Single-residue swaps in a minibinder against ribonuclease HI

The target is ribonuclease HI from Deferribacterales.

Target sequence: MNKKKIKIFTDGACSGNPGPAGIGFVIYDEDDNVIKECSEYLGEATNNIAEYTALIKALESIKDKKHYKLIIYSDSELLVKQIKGVYKVKNKNLKKLYDKVLELIQGVDFELIHIPREDNSYADKLAKKAIEDGYKSTTFK

Starting binder sequence: SQELDDAIKPIVKSLLRQSRFREAERLYHLVSRLKPYSRIRIELQKLFDKVFFEKVENGEIHLAFSNQ

Structure prediction before any mutation:
């Protein structure tokens, strides 16, 4: 059975590491139409926490993931290598995020591809916008 | 070399524990540029997470997801 492909680009950003963080993701169908996008402020986090959270939120946003082949793009070498099993996740708090990703992709046909940051510019823009919007709200209060 | 890597990790960890996050991040980026193929980049990234969660557990940092 040939499943329809969807492309998922995720990014986490921090203003400082740790620091105010945001996530961005965008999901495209096979014809490169935007199905969904998100920009969300996280508050204080590390860059790696933001990267995992972006992926989790993107996966949670997709109904019937098993109907698709998910092509997931991330510019986080650490995340990609951890999910692929190349690097172990030893920190028990980060492992909770790692385990959540594994739960969300269980039984799902997916590829996870590491890309350069310059190839992930829209997700990066969404993540940085989330920080800016969250920071302005906090600062003006 | 391994000796340099062994020296850099404690420095980054100390900066992070002192909450000198920008200095730790600058050193991380410098090391990453000088040693682009070394696993030290990944090991340093893990230190950021490690110290962050230590500070959350100690009450120095409040998780945004639980405090918002």

All complex structures are predicted, and effects on binding are computed from their interfaces rather than measured.

The first variant carries E25K, in helix 2 of the binder, where E25 only grazes target loop residues G16 and N17. The binder with E25K is a far weaker predicted hit than its parent, the best design so far and here the starting sequence. It cannot be placed on the target with confidence, so its contacts are unknown. The reversed charge or longer side chain may be poorly suited to this loop, and E25 stays.

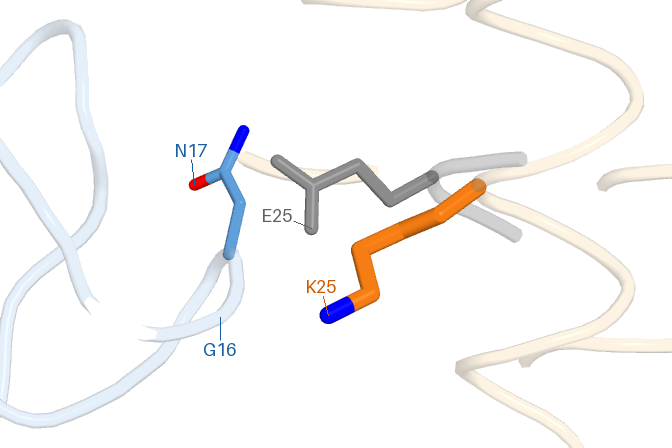
E25K laid onto the parent's pose near target G16 and N17, with the old side chain in gray, the new one in orange and target residues in blue. Only one of the repeated predictions is pictured each time, with dashes for its possible hydrogen bonds; a bond that most other predictions lack is treated as absent in the text.

F53P changes a helix 3 phenylalanine that rests against target I49, N91, N93 and L94. In short, the prediction for F53P is much worse binding. No reliable arrangement of the complex emerges. Proline both removes the aromatic ring and lacks the backbone NH needed for helical hydrogen bonding, and either change could be responsible. The parent keeps F53.

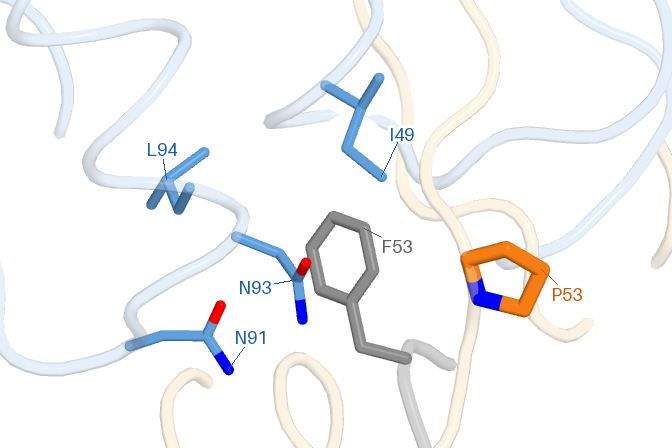
F53P laid onto the parent's pose, with target I49, N91, N93 and L94.

K46L replaces a helix 3 lysine in marginal contact with target L78, Q82, Y87 and K88. Put simply, K46L is predicted to make the binder stick more tightly. L46 settles against target L78, and pairing two nonpolar side chains is plausibly more favorable than holding a charged one there. Elsewhere, binder E25 closes on target G16 and N17 and hydrogen bonds to the N17 backbone, while binder F53 loses contact with target L94. The K46L variant becomes the parent.

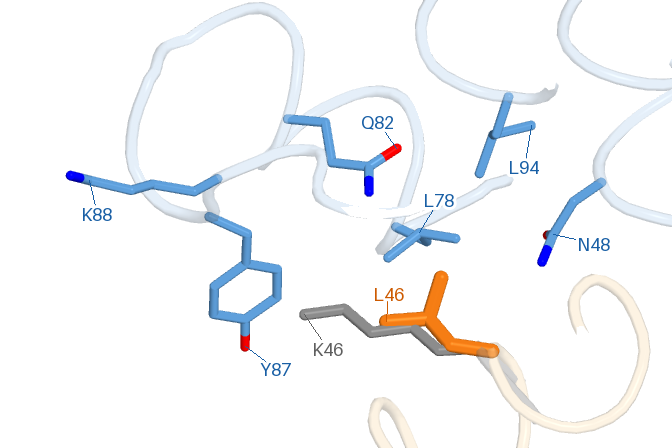
K46L with target N48, L78, Q82, Y87, K88 and L94.

R41N alters the helix 3 arginine that forms a salt bridge with target E77. The swap is computed to be unfavorable for binding. N41 makes no lasting contact with the target, and binder E25 fits less closely against target N17. Asparagine is short and uncharged, so the missing ion pair is the likely cause. R41 is retained.

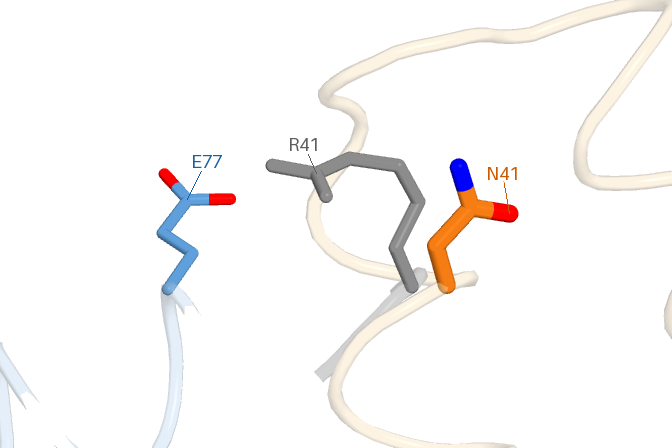
R41N with target E77.

Q45R falls one turn further along helix 3, where the parent's glutamine hydrogen bonds to target N48 and lies against target L78. In the predictions, the Q45R variant performs worse than the parent. R45 makes neither interaction and only brushes target N17, N47 and N48, while binder E25 loses its close fit with target G16 and N17. The longer, charged arginine probably fits badly in a space that accommodates a neutral amide, and the swap is dropped.

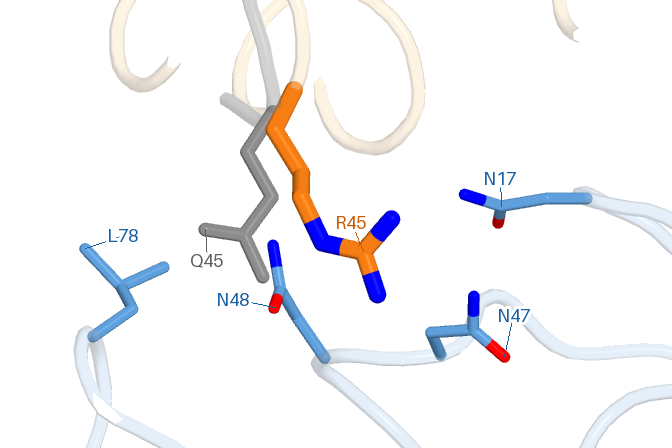
Q45R with target N17, N47, N48 and L78.

F65L lies in a loop near the binder's C terminus, where F65 makes light contact with target strand residue L42. The binder with F65L is predicted to be a hit comparable to the parent. L65 sits more firmly against L42, but the closer contact brings no evident benefit, suggesting that either hydrophobic side chain serves. The parent is unchanged.

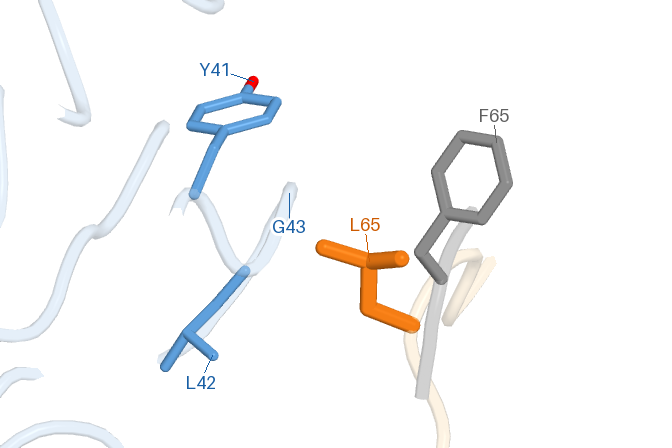
F65L with target Y41, L42 and G43.

R39E reverses the charge of a helix 3 residue that leans on Y87, in a target loop. The short version for R39E is that no change in binding is expected. E39 maintains the contact and adds a hydrogen bond to Y87. That bond may merely replace those the two groups would otherwise make with water. The swap is not carried forward.

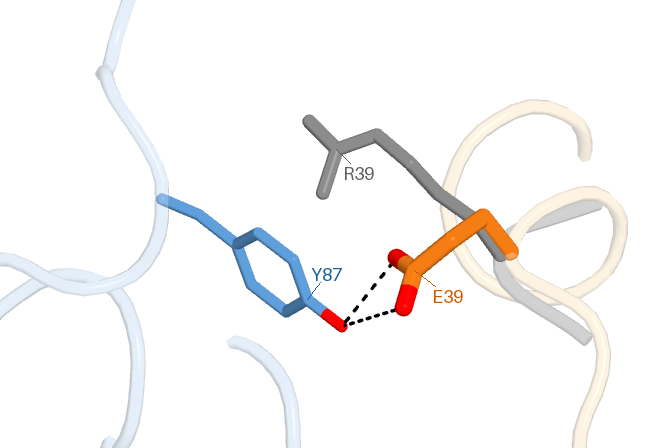
R39E with target Y87.

I42F puts an aromatic ring in helix 3, where isoleucine contacts target E77, L78 and Y87. In plain terms, I42F tightens the binder's modelled hold on the target. F42 keeps these partners and also reaches target K81. The larger side chain probably covers more of the surface formed by the leucine, the tyrosine ring and the aliphatic portions of the charged residues. This variant, carrying K46L and I42F, is the new parent.

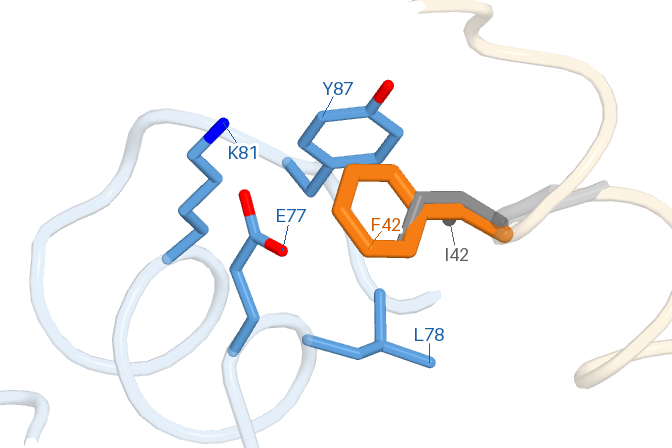
I42F with target E77, L78, K81 and Y87.

F42N exchanges that same phenylalanine, set among target E77, L78, K81 and Y87, for an amide. The swap is predicted to be strongly unfavorable for binding. N42 still meets L78 and Y87 and hydrogen bonds to the latter, but gives up E77 and K81. Taken with the isoleucine comparison, this suggests that nonpolar bulk matters more here than an added hydrogen bond. F42 stays.

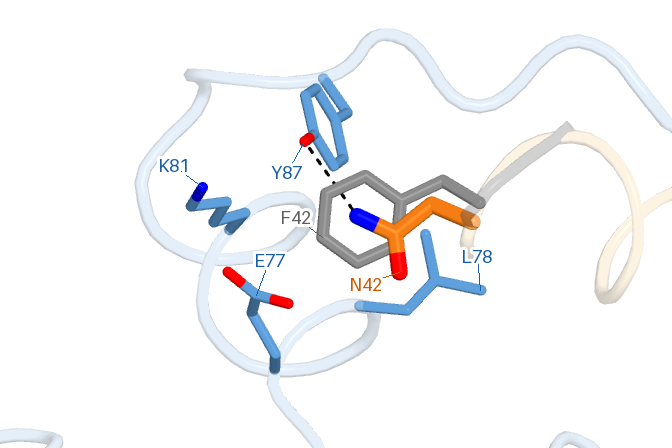
F42N with target E77, L78, K81 and Y87.

F65L is next applied to the parent containing F42, in which the binder's loop residue F65 lies squarely against target L42. The variant's computed performance is on par with the parent's. L65 preserves the L42 contact, again implying that this position has no particular need for an aromatic ring. The parent keeps F65.

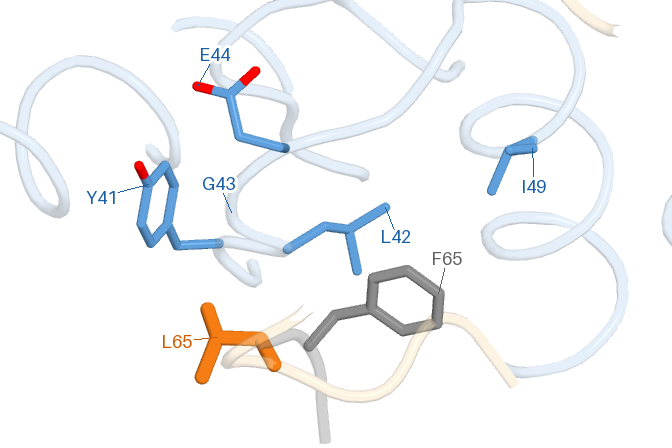
F65L with target Y41, L42, G43, E44 and I49.

F21S places a small polar residue in helix 2, where the phenylalanine rests on target P18. The binder with F21S is modelled as a hit of about the same strength as the parent. S21 only skims target N17 and P18, while binder Q45 gains a close contact with target N48. Either the ring contributes little or the new contact offsets its loss. The swap is not adopted.

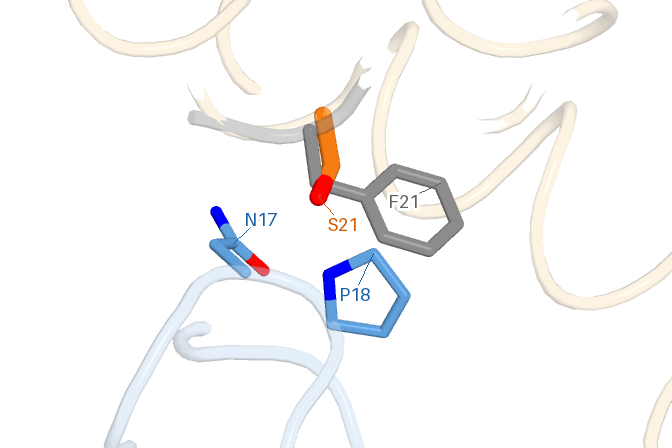
F21S with target N17 and P18.

R39D returns to the helix 3 arginine that lies against target Y87. In brief, the prediction for R39D is better binding. D39 also lies against Y87, and the only other change is that binder R41 comes close to the similarly charged target K81. These contacts do not explain the gain, and charge reversal alone seems insufficient, since R39E is neutral in an earlier parent. R39D joins K46L and I42F in the parent.

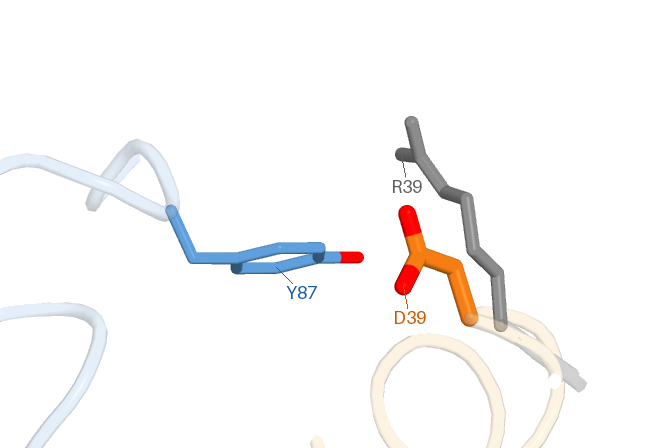
R39D with target Y87.

F52M changes a helix 3 phenylalanine that spans target P18, E44, A45, T46 and I49. Put simply, F52M is expected to make the binder stick far less tightly. M52 retains only P18 and T46. New contacts appear between binder F53 and target N91, binder L63 and target E44, and binder A64 and target G43, and binder R41 is no longer close to target K81, but these changes do not compensate. A narrow, flexible methionine apparently cannot bridge the target's loop, strand and helix residues as the flat ring does. F52 is retained.

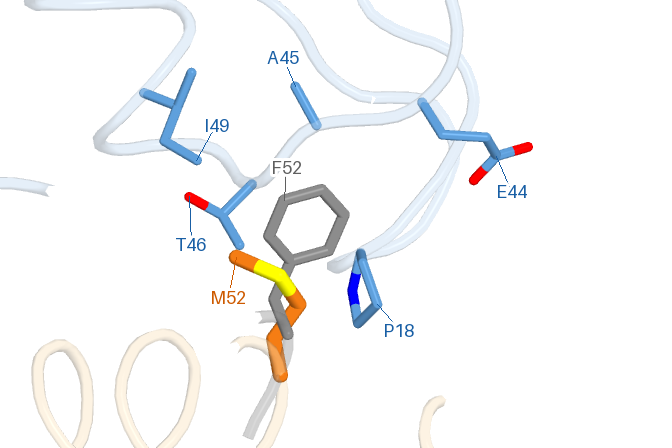
F52M with target P18, E44, A45, T46 and I49.

F48Q replaces the helix 3 ring that covers target N17. The swap is unfavorable for predicted binding. Q48 hydrogen bonds to N17, but binder E25 loses both its close contact with that residue and its hydrogen bond to the backbone there. Binder D49 also sits less snugly against target T46. The ring may help to seat these neighboring polar interactions, and F48 stays.

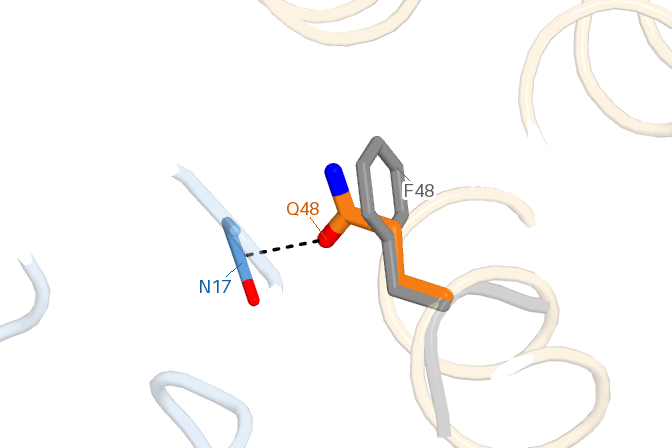
F48Q with target N17.

D49Y alters the adjacent helix 3 aspartate, which nestles against target T46 and N48 and hydrogen bonds to both. Against the target, the D49Y variant is computed to perform far worse than the parent. Its position on the target is too uncertain for contacts to be assigned. Tyrosine is probably too large for this polar site and unable to reproduce the carboxylate's hydrogen bonds. The swap is discarded.

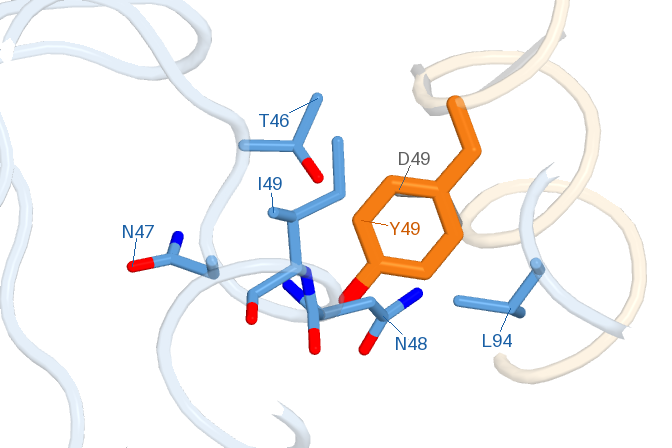
D49Y laid onto the parent's pose, with target T46, N47, N48, I49 and L94.

R41H replaces the helix 3 arginine that pairs with target E77 and now also lies near target K81. The binder with R41H is a weaker predicted hit than the parent. H41 scarcely reaches E77, and binder D49 loses some contact with target T46. Like asparagine, histidine is shorter than arginine, and it is mostly uncharged at neutral pH, so the salt bridge appears to be worth more than any relief from repulsion by K81. R41 remains.

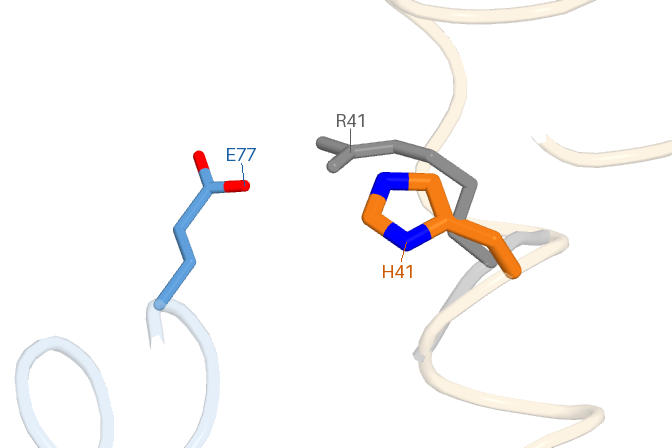
R41H with target E77.

The best design overall carries R39D, I42F and K46L. It is predicted to bind far better than the starting design, and its interface is modelled with confidence.

Final binder sequence: SQELDDAIKPIVKSLLRQSRFREAERLYHLVSRLKPYSDIRFELQLLFDKVFFEKVENGEIHLAFSNQ

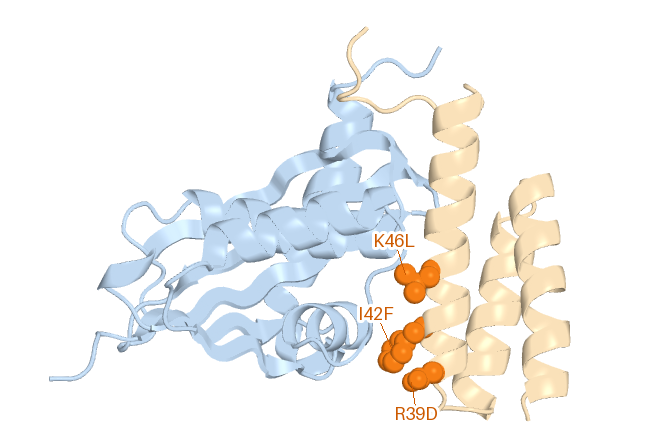
The final complex, with the target in pale blue, the binder in pale orange and the side chains introduced by R39D, I42F and K46L as orange spheres.

The predictions favor a binder that engages this target mainly through helix 3. Around target L78 they favor hydrophobic side chains, with phenylalanine at binder position 42 and leucine at 46. They also favor phenylalanine at 48 over target N17, at 52 between target P18 and I49, and at 53 beside target I49 and N93, although the last is compared only with proline. The preferred polar residues on the binder are specific: R41 for the salt bridge to target E77, D49 for hydrogen bonds to target T46 and N48, a neutral Q45 beside target L78, and E25 in helix 2 against target G16 and N17. Aspartate is preferred at binder position 39 for reasons that remain unclear, while positions 21 and 65 tolerate serine and leucine, respectively.

The predictions disfavor lysine at binder position 25, shorter uncharged residues at 41, arginine at 45, a bulky ring at 49, methionine at 52 and proline at 53. They also argue against trading the ring at 42 or 48 for an amide, even when that amide forms a new hydrogen bond with the target.